# Editing a minibinder against a bacterial transferase

The target is a bacterial transferase, or possibly one domain of it: MNILQGQFCVIFPDVKIGEGTRLGNFVLIRSNTRIGKDCTIGSYVDIEGEVSIGDHVSLQSSCYLTRGVVIEDEVFCGPRVTTMNDRRICHRRKHLIFERAAPRILRAARVGGGSVLLPGVTIGENAFVGAGSVVVKDVADGVIVLGNPARVIGRVPPEEIL

The starting minibinder is: QSFSRWFKELAGDYELGFKIWKFVFTNADKVSVEEVAKKFGITEDQAEQVRDYFKESYDIKLIN

Predicted structure:
Amino acid sequence: MNILQGQFCVIFPDVKIGEGTRLGNFVLIRSNTRIGKDCTIGSYVDIEGEVSIGDHVSLQSSCYLTRGVVIEDEVFCGPRVTTMNDRRICHRRKHLIFERAAPRILRAARVGGGSVLLPGVTIGENAFVGAGSVVVKDVADGVIVLGNPARVIGRVPPEEIL
Amino acid sequence: QSFSRWFKELAGDYELGFKIWKFVFTNADKVSVEEVAKKFGITEDQAEQVRDYFKESYDIKLIN
């Protein structure tokens, strides 16, 4: 299966990438990851591994996907969208136990550039997250959120629902 | 419709559907219908429908 990729990419051997997907430069994709068909993976995208990305997904430059993230079909993430998956941030607190909770981005959601998705949040189908938002709780299907912390500001118009 | 919403209609369990999608999408070349049924505690009929969903939606086949 042939894909177009730029220079200086590091793709771990077990990674599967679907037909028609294009990678920019300096893309890192670590193990146990599958990316579907006809995706665009921008330059400097870093995928920590154990990530599942469906078909027709666009990840713009410098997105960071923590281990365990799921992105369903037709999702768009603008530049520098970052996920978090570490609920406790235990660093040197030996009495704490690491709790991974990877965010999930459901079909056709659009996540504006610079947004941060906190551990365990689900971005609903066709939801719209405004640029620069910090998403601290689940976003319902077809809802528009914005801010830090992100709050509902409206609903996605019917003509924009896939 | 998305797999997770479809699976909620099939089996009444949205969160389980999400786990099934992630696992099957990544591992279909290594897993059979019987293994999906056993791993996720669903019926073989439900697992067969999952197989069919993946074939129709992604052209992805499970092993025998």

All structures here, and all verdicts on whether an edit helps or hurts binding, are computed rather than measured.

## 1. K22E

What is K22E likely to do to binding? Likely diminish it, so the starting design remains the parent sequence. On the binder's helix 2, K22 hydrogen-bonds to the backbone of target E50 and rests against V70. The mutant cannot be placed reliably on the target. Glutamate probably fails because it cannot donate that bond and brings negative charge near E50.

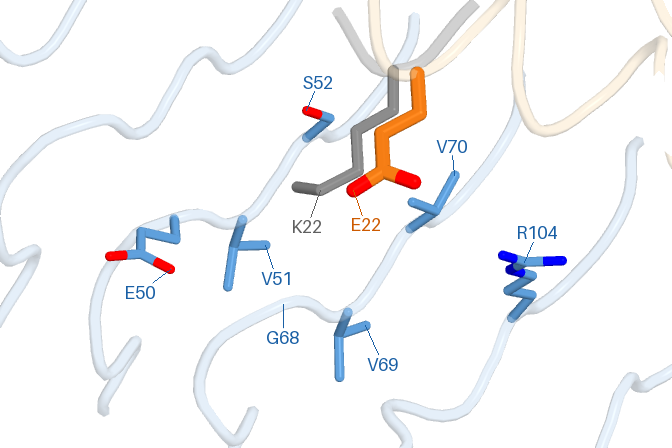
K22E near target E50 and V70, with the old side chain gray, the new one orange and target residues blue. Only one of the repeated predictions is pictured each time, with dashes for its possible hydrogen bonds; a bond that most other predictions lack is treated as absent in the text.

## 2. F25I

Is the F25I mutant predicted to bind more poorly than the parent sequence? Yes, more poorly. Also on helix 2, F25 lies against target R34, I53 and G54, while its backbone hydrogen-bonds to R34. With isoleucine, no dependable complex emerges. A shorter, branched side chain may not cover the surface that the flat ring does.

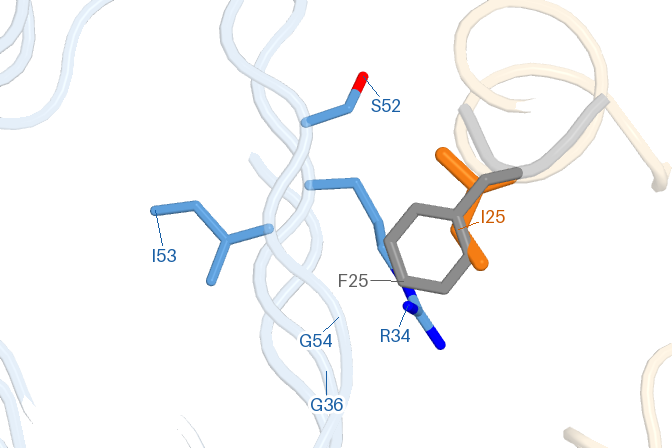
F25I beside target R34, I53 and G54.

## 3. Y14F

Suppose we swap in Y14F: would that be an upgrade? No, a predicted downgrade. Y14, on helix 2, leans on target L106, and removing just its hydroxyl leaves the binding mode uncertain. Phenylalanine keeps the ring, so the contacts do not explain this.

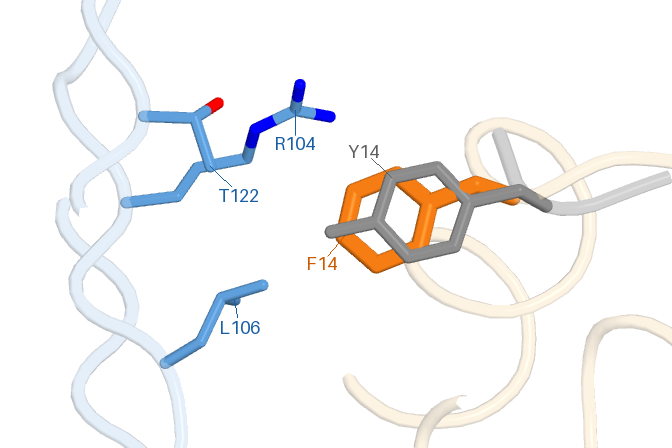
Y14F laid onto the earlier design's pose, near target R104 and L106.

## 4. D29K

What should D29K do to binding? Probably weaken it. D29, in a binder loop, forms a salt bridge with target K16, and the mutant finds no convincing position on the target. Reversing the charge presumably turns attraction into repulsion.

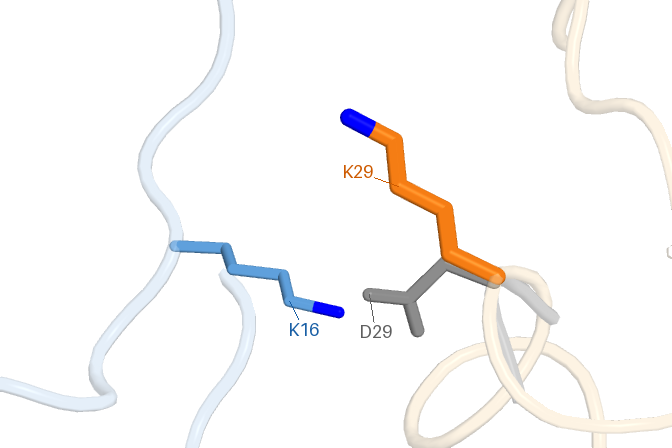
D29K laid onto the earlier design's pose, beside target K16.

## 5. W21L

Does W21L make a poorer binder? No, a roughly equivalent one in the model, and the parent sequence stays. W21 on helix 2 spreads across target S52, G54 and V70, whereas leucine only grazes V70. Binder Y14, K22 and F25 also lose contacts, but F25 gains target S52 and the binder's S4 backbone bonds to E72. These gains may offset the losses.

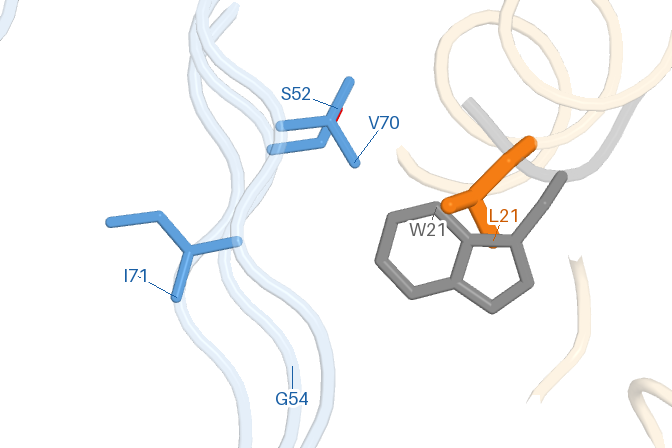
W21L near target S52, G54 and V70.

## 6. R5L

Would putting in R5L be an upgrade? No, it is computed to be a downgrade. From helix 1, R5 lies against target E125 and forms a salt bridge with D141. The leucine mutant has no trustworthy docked structure, plausibly because an uncharged, greasy side chain offers these acids nothing to pair with.

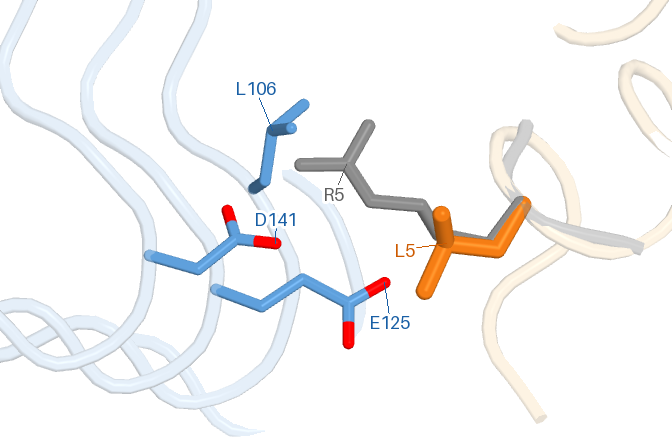
R5L near target E125 and D141.

## 7. R5F/K22W/D29E

What is R5F/K22W/D29E likely to do to binding? Likely reduce it, and no clear binding mode survives. Aromatics replace the binder's arginine that pairs with target D141 and its lysine that bonds to the E50 backbone, while the acid facing K16 grows longer. The lost positive charges are reasonable suspects, but we cannot blame any single edit.

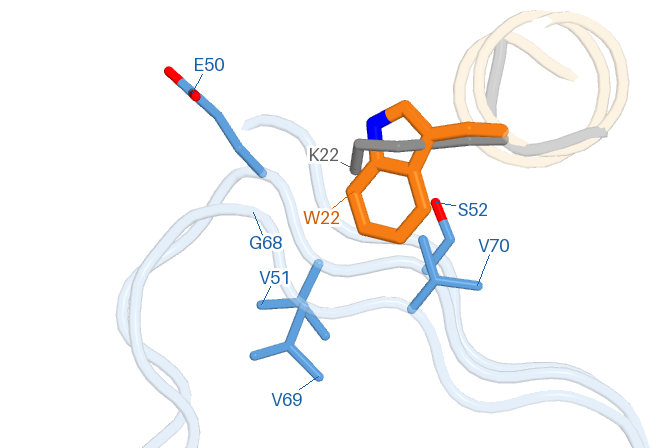
The mutant's K22W edit laid onto the earlier design's pose, near target E50, S52 and V70.

## 8. Y58D

Is Y58D expected to bind more poorly than the parent sequence? Yes, it is. Y58 on helix 4 sits against target D55 and D73 and hydrogen-bonds to D73. With aspartate, the model cannot settle on a complex. The edit removes the ring and sets an acid beside two others, both likely costs.

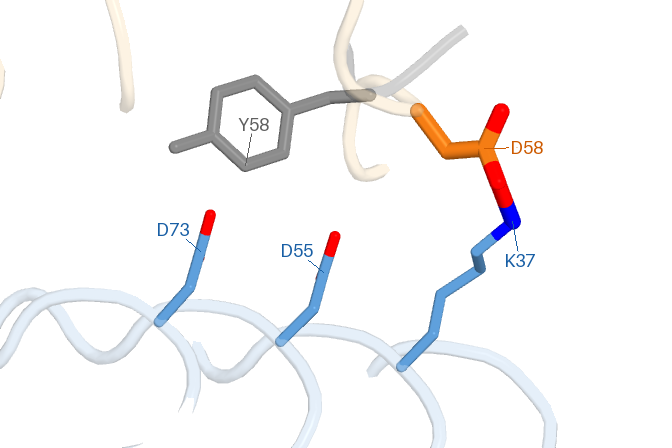
Y58D beside target D55 and D73.

## 9. S2T

Suppose we try S2T: is that an upgrade? Yes, a predicted upgrade, and this mutant becomes the parent sequence. In the binder's opening loop, threonine keeps serine's hydrogen bond to target E125 and its contact with R107, though it nestles less against E125. Binder T26 gains contact with target R34, while S4 loses E72 and Y14 loses L106. These mixed shifts do not clearly explain the gain.

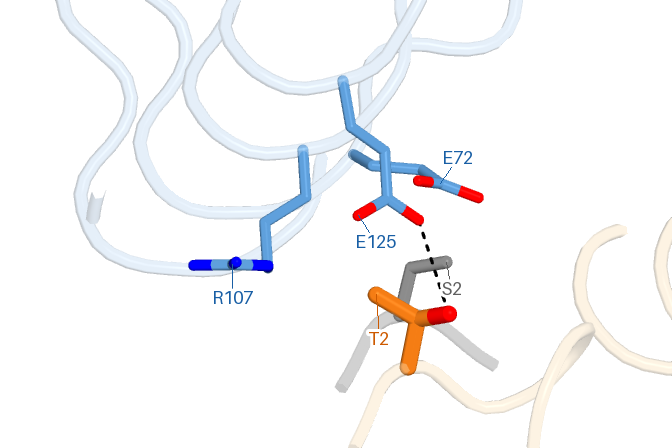
S2T near target R107 and E125.

## 10. F18I

What is F18I likely to do to binding? Likely enhance it greatly, so it joins S2T in the parent sequence. On helix 2, phenylalanine touches target V70 and R104, while isoleucine touches R104 and L106. Binder Y14 regains L106, T2 settles against E125, and K22 adds a backbone hydrogen bond with S52. The compact hydrophobic side chain may let the helix seat better.

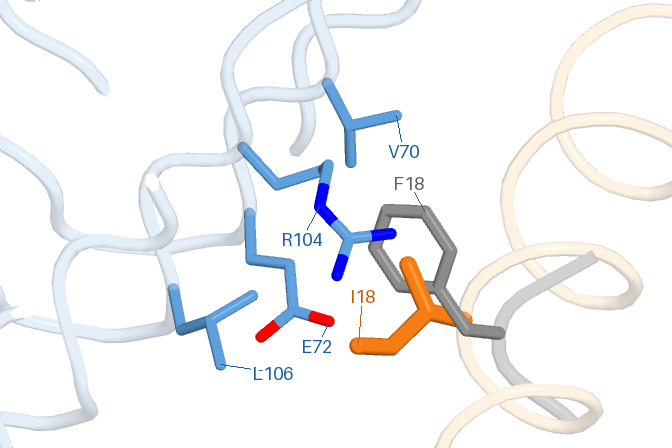
F18I among target V70, R104 and L106.

## 11. F25M

Is the F25M mutant a poorer binder than the parent sequence? Yes, far poorer by prediction. Methionine keeps the backbone bond and contact with target R34 but trades I53 and G54 for S52. Despite new contacts from binder W21 and T26, Y14 loses target L106 and hydrogen bonds to S52 and K16 disappear. In this setting, a flexible chain seems a poor substitute for the ring.

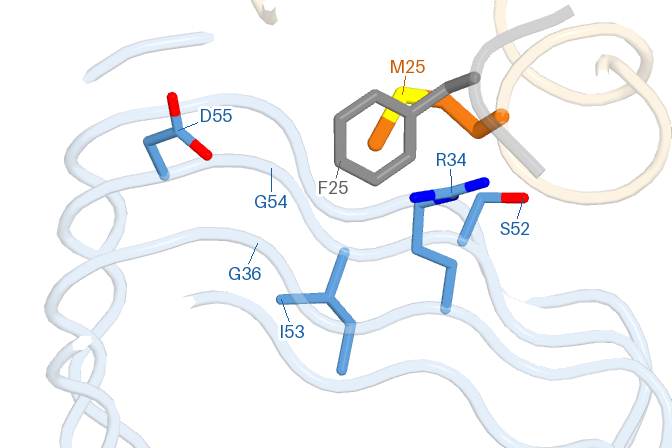
F25M near target R34, S52, I53 and G54.

## 12. T26L

Would swapping in T26L improve things? No, the model calls it a downgrade. T26 on helix 2 touches target T33 and R34 and hydrogen-bonds to S52 and, through a backbone bond, K16. Leucine touches T33, R34 and S52 but makes neither bond. Binder K22 also loses its bonds to S52, gaining one to the G68 backbone. A small hydroxyl side chain appears to suit this polar spot better.

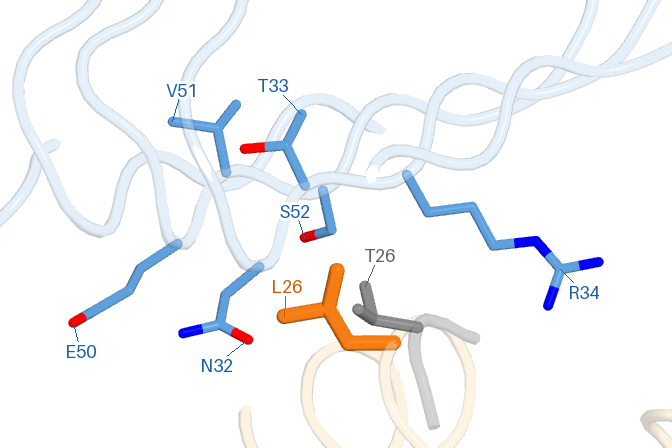
T26L beside target T33, R34 and S52.

## 13. W21F

What should we expect of W21F? Much weaker predicted binding. Tryptophan covers target S52, G54 and V70, and with phenylalanine the binder has no reliable placement. Lost bulk alone cannot explain this, since the still smaller leucine was tolerated in the starting design.

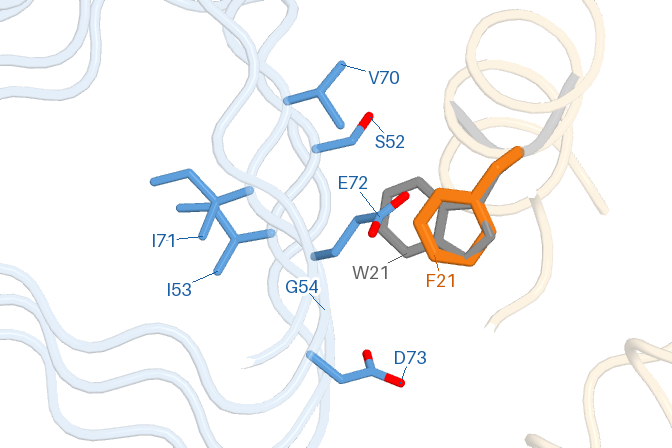
W21F laid onto the earlier design's pose, near target S52, G54 and V70.

## 14. T2S/Y14R/D29E

Does T2S/Y14R/D29E make a poorer binder than the parent sequence? No, a better one as modelled, and all three edits carry forward with F18I. The restored serine keeps the bond to target E125. Binder position 14 exchanges its L106 contact for salt bridges with E125 and D141, and E29 pairs with R34 as well as K16. Some contacts from binder R5, K22 and T26 drop away. Better charge pairing is a plausible cause, though no edit can be credited alone.

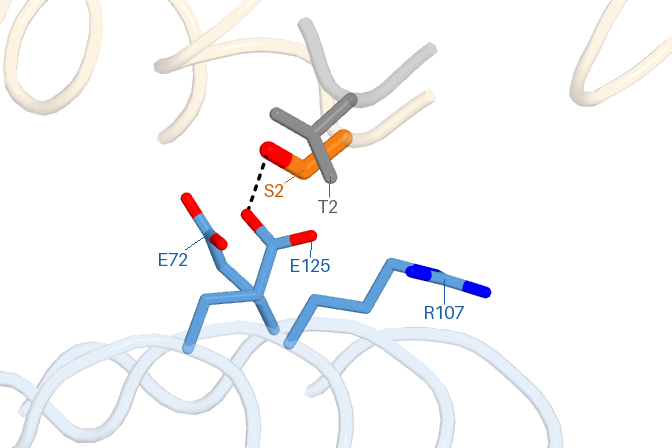
The mutant's T2S edit near target R107 and E125.

## 15. Y58N

Suppose we introduce Y58N: would that be an upgrade? No, a computed downgrade. Asparagine hydrogen-bonds to both target D55 and D73, but lacks tyrosine's close fit against them. New contacts from binder S2 and W21 do not compensate. Taken with Y58D, this suggests that the ring's surface matters, beyond any hydrogen bonding.

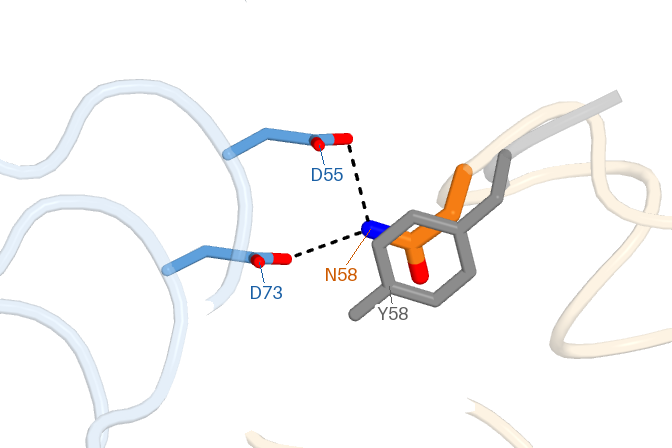
Y58N beside target D55 and D73.

## 16. S2D/R5N/I18W

What is S2D/R5N/I18W likely to do to binding? Likely diminish it sharply, leaving no credible complex. S2D puts an acid where serine bonds to target E125, and R5N removes the charge that pairs with E125 and D141. I18W adds bulk where isoleucine now fits against V70 and L106. Each could hurt, but their effects cannot be separated.

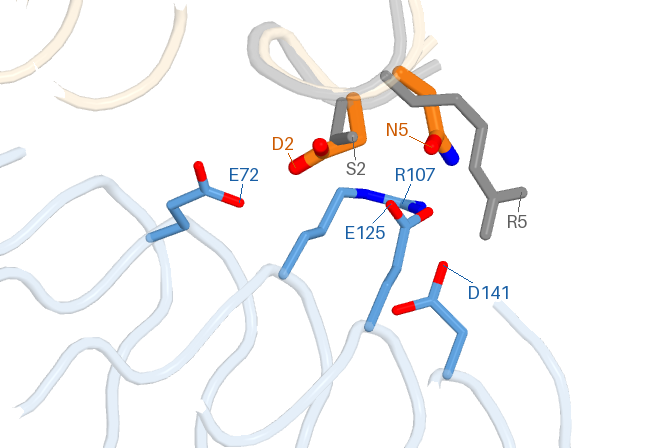
The mutant's S2D and R5N edits laid onto the earlier design's pose, near target R107, E125 and D141.

## 17. W21F/F25M/S57V

Is W21F/F25M/S57V predicted to bind more poorly than the parent sequence? No, about equally, so the parent sequence stands. F21 keeps target S52 and V70 but loses G54, and M25 again trades I53 and G54 for S52. On helix 4, V57 brushes target K37 and D55, where serine had no steady contact. Hydrogen bonds around binder K22 and T26 are lost or rearranged.

W21F and F25M were each very costly alone in an earlier parent sequence, and the contacts do not explain why this combination is tolerated. Their effects seem to depend on the surrounding sequence.

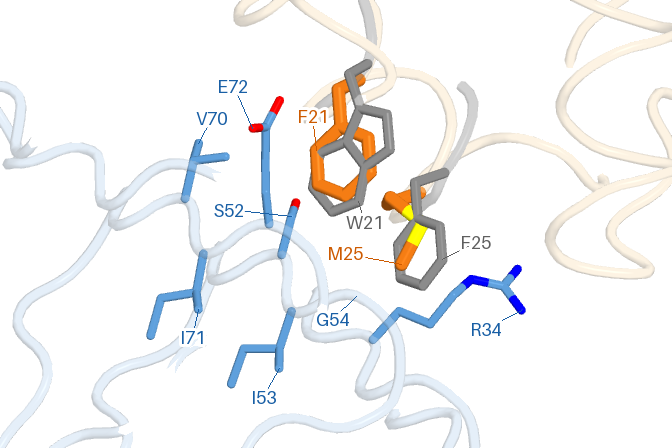
The mutant's W21F and F25M edits near target R34, S52, G54 and V70.

## What the predictions favor

The best design comes from mutant 14 and differs from the start by Y14R/F18I/D29E. It has a confidently modelled interface and is predicted to bind far better than the start.

Its sequence is: QSFSRWFKELAGDRELGIKIWKFVFTNAEKVSVEEVAKKFGITEDQAEQVRDYFKESYDIKLIN

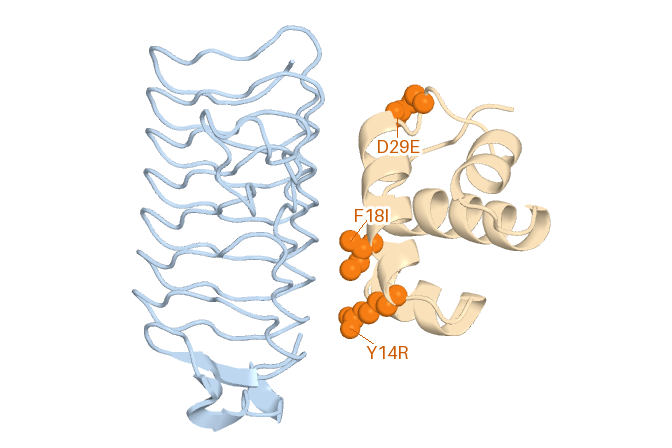
The final complex, with the target pale blue, the binder pale orange and side chains that differ from the start as orange spheres.

The predictions favor a binder whose helix 2 lies across the target's loops. Position 18 suits a compact hydrophobic side chain, isoleucine, against target V70 and L106. W21 and F25 are the safest choices for the stretch around target S52 to G54, although alternatives are tolerated in some settings. K22 and T26 supply hydrogen bonds to the target's E50 backbone and S52.

Around that center, the predictions favor matched charges: arginines at binder positions 5 and 14 facing target E125 and D141, and glutamate at 29 facing K16 and R34. R14 and E29 have support only as part of a combined edit. Binder E15 also pairs with target R104, but was never varied. Position 2 suits serine or threonine for bonding to target E125, and position 58 suits tyrosine against D55 and D73.

The edits to avoid, on these predictions, are charge reversals at binder positions 22 and 29, loss of the positive charge at 5, leucine at 26, and small polar replacements for the ring at 58.